Q: The target is the bacterial PanD regulatory factor: MDITIVQAKPVDAEDILLLQQMAYQSEALLYQDDSIPALQQTLESLRAQFTNTLLLKASLAEGRIVGSVRGHVVGNTCHVGRLIVHPNFQRRGIGSDLLNALERQFPDITRFELFTGHKSAGNLRLYRRHGYQEYRREPIHAGLTMIYLEKHQTRT

The starting nanobody, numbered sequentially like the target, is: QVQLQESGGGSVQAGGSLTLSCAASGYIGSYGVIGWFRQAPGKENEGVAAIELSDFATTYADSVKGRFTISRDNAKDTVYLRMNSLKPEDTAIYYCASGKSDQLDPSKFDYWGQGTQVTVSS

A model of the two together, with the target as the first chain:
Amino acid sequence: MDITIVQAKPVDAEDILLLQQMAYQSEALLYQDDSIPALQQTLESLRAQFTNTLLLKASLAEGRIVGSVRGHVVGNTCHVGRLIVHPNFQRRGIGSDLLNALERQFPDITRFELFTGHKSAGNLRLYRRHGYQEYRREPIHAGLTMIYLEKHQTRT
Amino acid sequence: QVQLQESGGGSVQAGGSLTLSCAASGYIGSYGVIGWFRQAPGKENEGVAAIELSDFATTYADSVKGRFTISRDNAKDTVYLRMNSLKPEDTAIYYCASGKSDQLDPSKFDYWGQGTQVTVSS
């Protein structure tokens, strides 16, 4: 099964939003919170986001989008977010490939930052394998603590 | 528990600029949405701008596009509304609020600041 990772375009926004809504169902269930921000994003907001955020898509040979990730730069930090893989395509390295591809897009960035919920064990393992280290925790509510992770890199 | 505090309001002549700040008594974090709303005398509360904290996605009301910019400074845990080319019809009490949706709908926001007055004279 061949997966192609390229920059997404605004025409991909509806498909990416549908994938986002599907991929975050397990997170909503895990934290007993179906009002999480990832499930509340509007299509208008996502389309506008392409002007100042890099989005990547992972596509099957027939063009179906099965993964996505975003990077938003502020100063010397790239904020990585919305790393999603279709539930039926998980545990095939797509998440790792998306994260690597995103980081390669920013060779001059000195710091990458992301976060995930404390119960999201798969995400935590993935990020730790990629050299991310926890630097902060934030209690959100009784069932959710946000874990913030960062990775430093040396510019070449 | 998050408590929101606006600052930076004041009086300015038409064509001028102001920057509003929204700060929390605790850490705002990367969870949720911060929105700016305004209420002019005798008018309904209307959405102005919103920023989704985790991915920096922004939404603007049509009446302020190109003039207002919402942004976040993660180091200071503060959300800003930079208002340029101000008009008398921008005169209102401005509120910051937190919620989970980037719709500019007051009913989607759970926690509200006390408001700051912006007055634009002709």
């Amino acid at each position: 099964m061949d997966i192609t990772i390229v920059q997404a375009k605004p025409v991909d926004a509806e498909d990416i939003l549908l994938l986002q809504q599907m991929a975050y169902q397990s997170e909503a269930l895990l934290y007993q919170d179906d009002s999480i921000p990832a499930l509340q994003q509007t299509l208008e907001s996502l389309r506008a986001q392409f002007t100042n955020t890099l989005l990547l898509k992972a596509s099957l040979a027939e063009g179906r989008i099965v993964g996505s990730v975003r990077g938003h730069v502020v100063g010397n930090t790239c904020h990585v977010g919305r790393l999603i893989v279709h539930p039926n395509f998980q545990r095939r390295g797509i998440g790792s490939d998306l994260l690597n591809a995103l980081e390669r897009q920013f060779p001059d960035i000195t710091r990458f930052e992301l976060f995930t919920g404390h119960k999201s064990a798969g995400n935590l393992r993935l990020y730790r394998r990629h050299g991310y280290q926890e630097y902060r925790r934030e209690p959100i509510h009784a069932g959710l603590t946000m874990i913030y992770l960062e990775k430093h890199q040396t510019r070449t | 528990q998050v408590q929101l505090q606006e600052s930076g309001g004041g009086s300015v002549q038409a064509g001028g600029s102001l920057t509003l700040s929204c700060a929390a008594s605790g850490y705002i974090g990367s969870y949720g949405v911060i929105g700016w709303f305004r209420q002019a005398p005798g008018k309904e509360n209307e959405g102005v701008a919103a920023i989704e904290l985790s991915d920096f996605a922004t939404t603007y009301a049509d009446s302020v596009k190109g003039r207002f910019t919402i942004s976040r400074d993660n180091a200071k845990d503060t959300v800003y509304l930079r208002m340029n080319s101000l008009k008398p019809e921008d005169t209102a009490i401005y509120y910051c609020a937190s919620g989970k949706s980037d719709q500019l709908d007051p009913s989607k926001f759970d926690y509200w600041g006390q408001g700051t007055q912006v007055t634009v004279s002709s």

All structures and binding effects here are computed, with none measured experimentally.

Round one makes S54G in the binder's CDR2 loop and S101T in CDR3. What happens?

A: Predicted binding is stronger, making this the current lead. Glycine gives up serine's hydrogen bond to target R82 and most of its contact with F115. T101, with an extra methyl, rests against target Q40 and hydrogen-bonds to its backbone, where serine hardly reached. That may outweigh the loss, though neither mutation is tested alone.

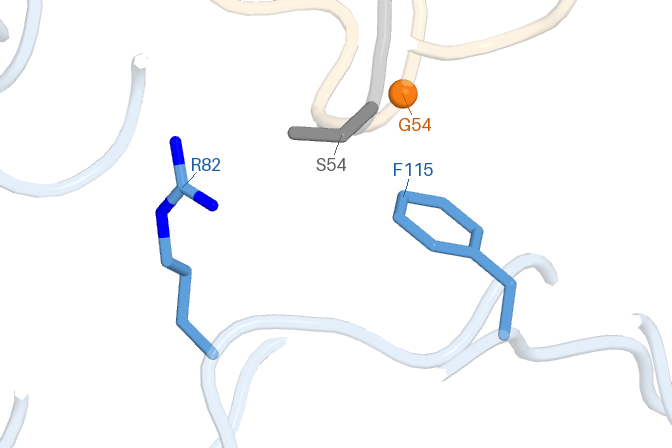
S54G near target R82 and F115, with the old side chain gray, the new one orange and target residues blue. The close-ups each come from a single predicted structure, whose polar contacts are dashed; the description keeps to bonds found in a majority of the models.

Q: What about G54M with F56T, both in CDR2?

A: The pair scores far below the current lead, with no reliable binding pose. F56 lies against target H72, V74 and H79, a surface that small threonine probably cannot cover. Methionine may also crowd target F115.

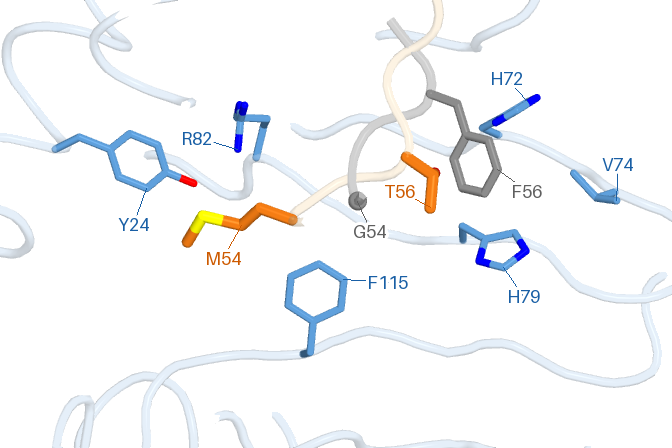
F56T and G54M near target H72, V74, H79 and F115.

Q: And E52Y with F56H, in the same loop?

A: This is predicted to be very damaging, and the complex cannot be modelled confidently. Tyrosine lacks the charge for E52's salt bridge to target R82, while histidine keeps a ring at 56 but makes it smaller and more polar.

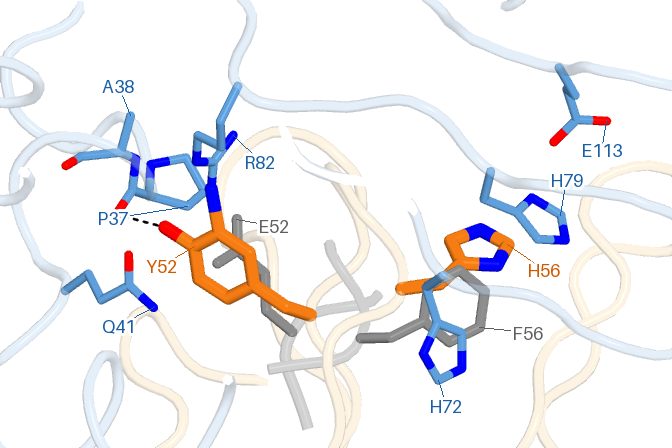
F56H and E52Y near target H72, H79 and R82.

Q: How do S30L and Y31R fare in CDR1?

A: Predicted binding is weaker. L30 still touches target F115 and Y148 but loses the backbone hydrogen bond to Y148. R31 keeps target L144 and M146 and reaches I36, yet drops tyrosine's contacts with P37 and I140. A charged side chain probably suits this nonpolar patch less well.

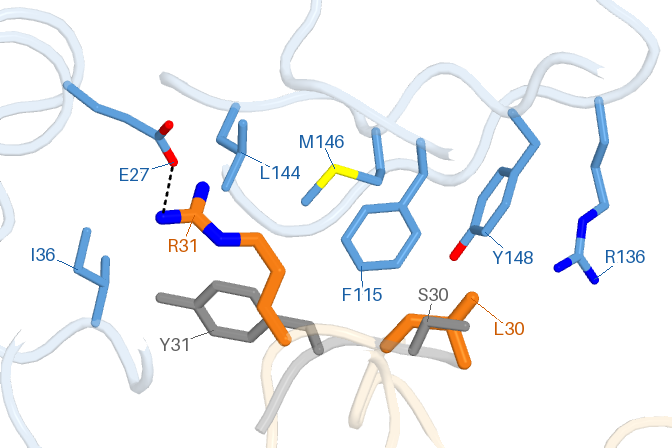
Y31R and S30L near target I36, F115, L144, M146 and Y148.

Q: Suppose S30L comes with D55Y in CDR2?

A: That scores far lower, and the pose becomes uncertain. D55 hydrogen-bonds to target Q49 and forms salt bridges with R70 and R82. Tyrosine may be too bulky there, since S30L with Y31R still gave a defined pose.

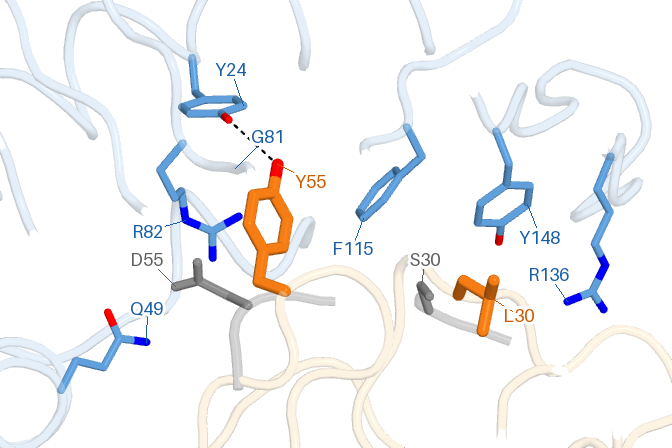
D55Y and S30L near target Q49, R82, F115 and Y148.

Q: Next, A57L in CDR2 and D102E in CDR3?

A: Predicted binding is much weaker, without a trustworthy pose. A57 sits against target Q49, and D102 hydrogen-bonds to target T42 and S45. Both replacements are longer, so either could disturb a close fit, even with the charge retained.

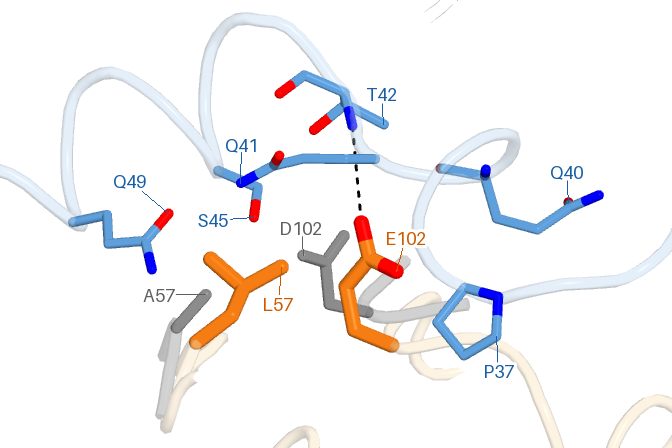
D102E and A57L near target Q41, T42, S45 and Q49.

Q: What does Y27Q in CDR1 do alongside F56T?

A: It falls far below the current lead, with no dependable placement. Both mutations remove aromatic rings: Y27's from target R136 and E138, and F56's from target H72, V74 and H79. Their separate costs are unknown.

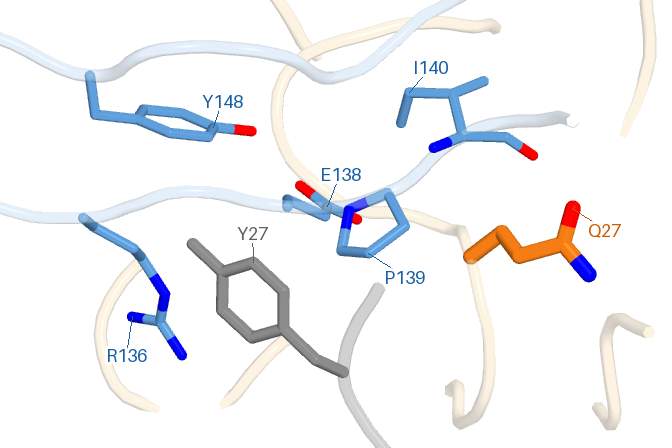
Y27Q, overlaid on the earlier design's pose, near target R136 and E138.

Q: And E52R with D55S in CDR2?

A: The combination is predicted to be severely damaging, leaving the pose unresolved. It removes both acids that pair with target R82 and puts a positive charge in place of one, which plausibly repels that arginine.

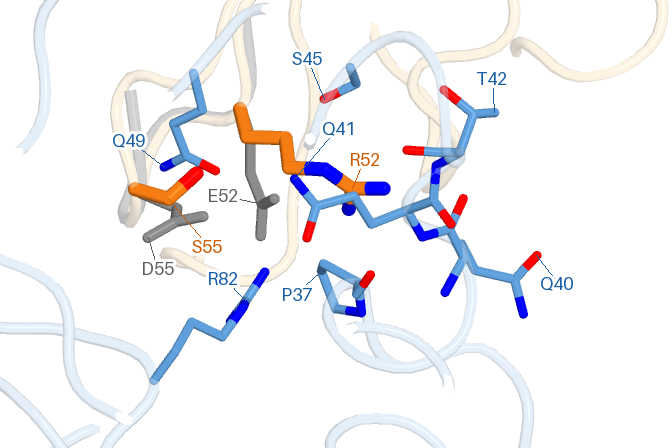
D55S and E52R, overlaid on the earlier design's pose, near target Q49 and R82.

Q: How about Y31R with G54A?

A: This scores below the current lead. Alanine's methyl makes contact with target F115, but R31 holds only target L144 and M146, losing P37, I140 and tyrosine's hydrogen bond to D33. Both Y31R variants score lower, suggesting the ring matters.

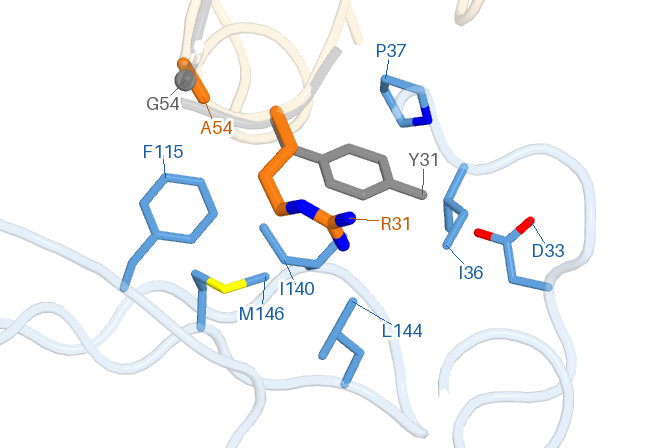
Y31R and G54A near target P37, F115, I140, L144 and M146.

Q: What comes of D55N in CDR2 and K100R in CDR3?

A: They are predicted to be advantageous, and both enter the current lead. Neutral N55 loses the salt bridges to target R70 and R82, but still touches R82 and hydrogen-bonds to Q49. R100 keeps lysine's hydrogen bond to target S35 and adds a salt bridge with D33, which may compensate. Charge at 55 appears dispensable.

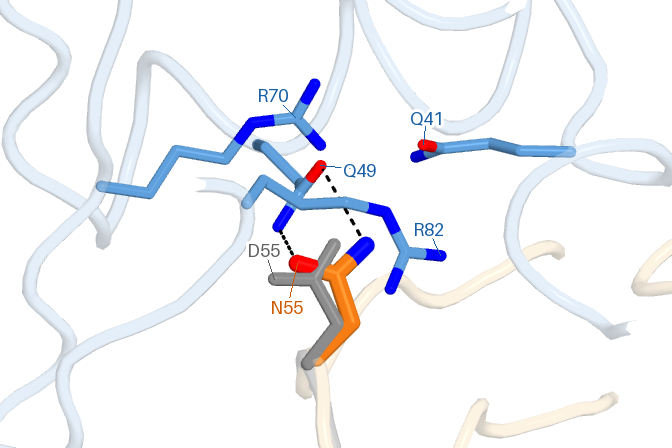
D55N near target Q49, R70 and R82.

Q: Now E52Q and T59S, both in CDR2?

A: Predicted binding is far weaker, and no convincing pose emerges. T59 only grazes target T42, E44 and S45. The likelier cause is glutamine, which keeps E52's shape but removes its charge pairing with target R82.

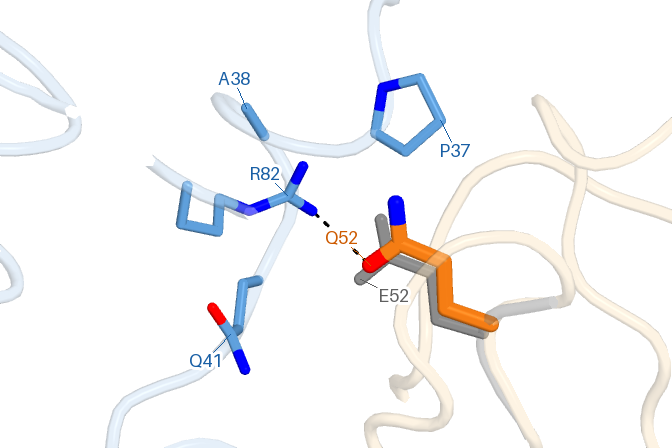
E52Q near target P37 and R82.

Q: What about G29Y in CDR1 with N55S?

A: The variant scores lower. Y29 gains hydrogen bonds to target E113 and E138 and leans on Y148, where glycine made little contact. However, binder Y27 loses target R136 and E138, and the shorter S55 keeps only its backbone bond to target Q49. Those losses may outweigh the gains.

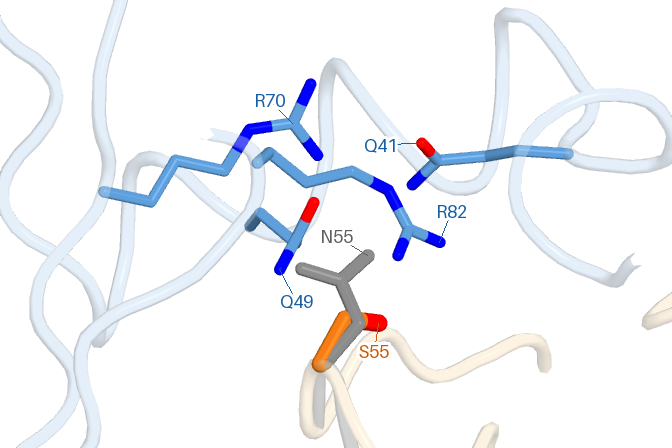
N55S near target Q49, R70 and R82.

Q: And A57H in CDR2 with T101L in CDR3?

A: These are predicted to be highly damaging, with the binder's position left in doubt. Histidine may not fit where alanine meets target Q49. Leucine replaces the small polar residue that hydrogen-bonds to target Q40's backbone.

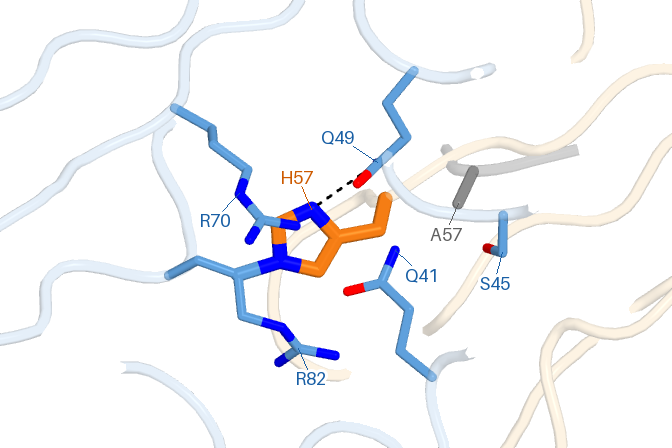
A57H near target S45, Q49 and R70.

Q: What if T101L accompanies E52F?

A: That scores far below the current lead, again lacking a credible pose. Nonpolar side chains can reproduce neither E52's salt bridge to target R82 nor a hydroxyl's hydrogen bonding near target Q40.

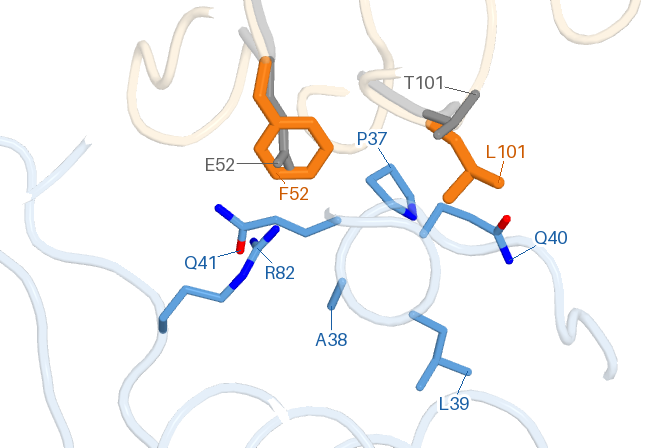
E52F and T101L, overlaid on the earlier design's pose, near target Q40 and R82.

Q: How do S30Y in CDR1 and D102L in CDR3 do?

A: Predicted binding is much weaker. Y30 preserves serine's contacts with target F115 and Y148. L102, though, loses aspartate's hydrogen bonds to target T42 and S45, and its neighbors T101 and Q103 lose contacts too. The loosened CDR3 is the probable cause.

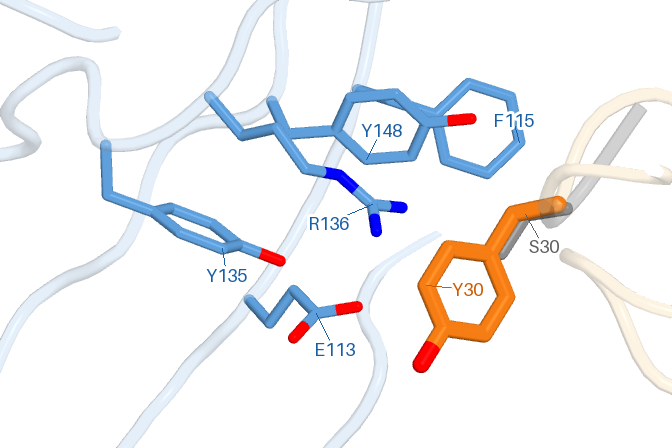
S30Y near target E113, F115 and Y148.

Q: What about G32A in CDR1 and R100Y in CDR3?

A: This scores above the current lead and replaces it. Y100 trades arginine's bonds to target D33 and S35 for a hydrogen bond to E138 and contact with I140, a pairing that suits a hydroxyl-tipped ring. G32 only brushed target P37, and A32 makes no lasting contact, though it might shape the loop. Binder S30 gains a hydrogen bond to target E113, and Y31 reaches target F115 and Y148, while N55 and framework N74 each lose a hydrogen bond. Neither mutation can be credited alone.

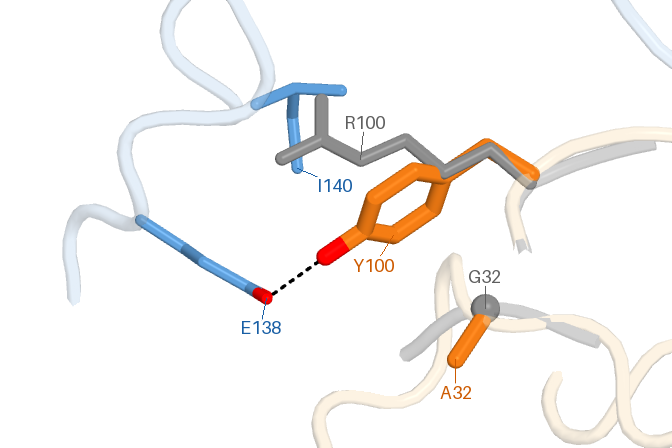
R100Y and G32A, with the old binder overlaid on the new pose, near target E138 and I140.

Q: And Y27R in CDR1 with F56L in CDR2?

A: The pair is predicted to be damaging. R27 stays on target R136 but loses tyrosine's contact and hydrogen bond with E138. L56 touches target N52 and H72, giving up V74 and H79. Aromatic rings seem to cover both surfaces better.

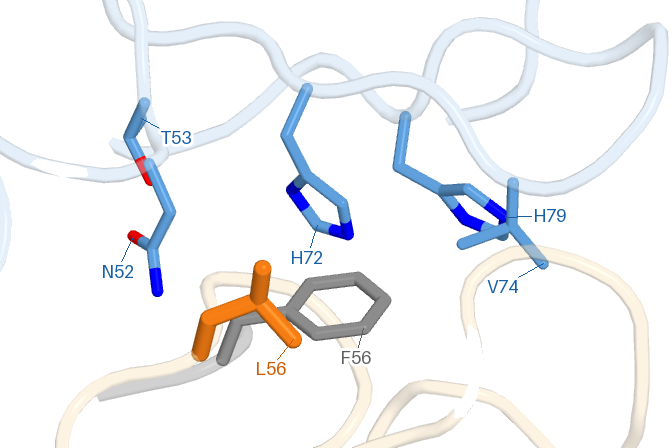
F56L near target N52, H72, V74 and H79.

Q: What happens with G29R in CDR1 and E52S in CDR2?

A: Predicted binding is far weaker, with no reliable pose. Serine removes E52's salt bridge to target R82 and probably its contact with P37. Arginine adds bulk where glycine just skims target E138 and Y148.

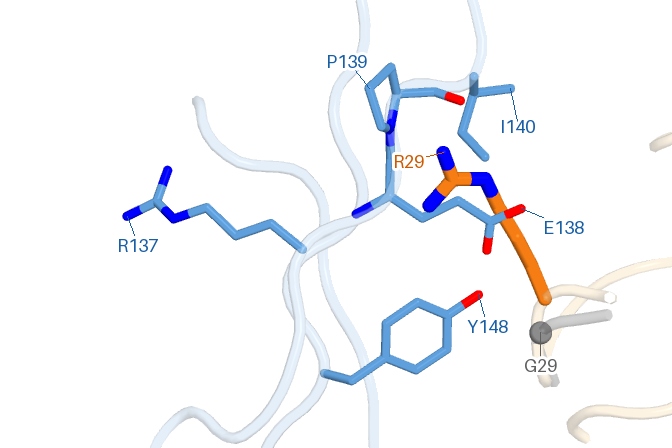
G29R, overlaid on the earlier design's pose, near target E138 and Y148.

Q: Which design is best overall?

A: The design from round sixteen carries G32A, S54G, D55N, R100Y (originally K100) and S101T. It scores far above the start, with a confidently predicted interface: QVQLQESGGGSVQAGGSLTLSCAASGYIGSYAVIGWFRQAPGKENEGVAAIELGNFATTYADSVKGRFTISRDNAKDTVYLRMNSLKPEDTAIYYCASGYTDQLDPSKFDYWGQGTQVTVSS

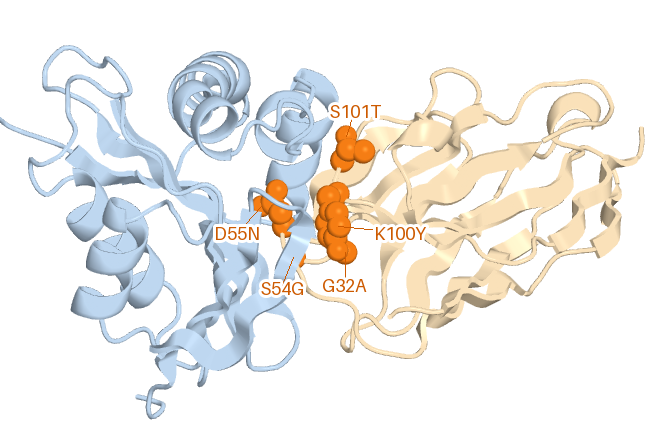
The final complex, with the target pale blue, the binder pale orange and side chains that differ from the start as orange spheres.

Q: What does this target want from a binder?

A: The predictions favor aromatic side chains at several sites: Y31 on target P37, F115, I140, L144 and M146; F56 on target H72, V74 and H79; Y27 on target R136 and E138; and Y100 on target E138 and I140. They also favor an acid at binder position 52 facing target R82, since every variant replacing E52 scores far lower.

Compact residues appear to suit the rest: glycine at 54, asparagine at 55 and alanine at 57, the latter two meeting target Q49. Small polar S30 hydrogen-bonds to target E113. Polar T101 and D102 are also preferred, although in the final model they have shifted to target S35 and P37.

The predictions argue against removing E52's charge, replacing the rings at 27, 31 or 56, adding bulk at 54, 55 or 57, and placing leucine at 101 or 102. Because mutations always come in pairs, each of these preferences remains an inference.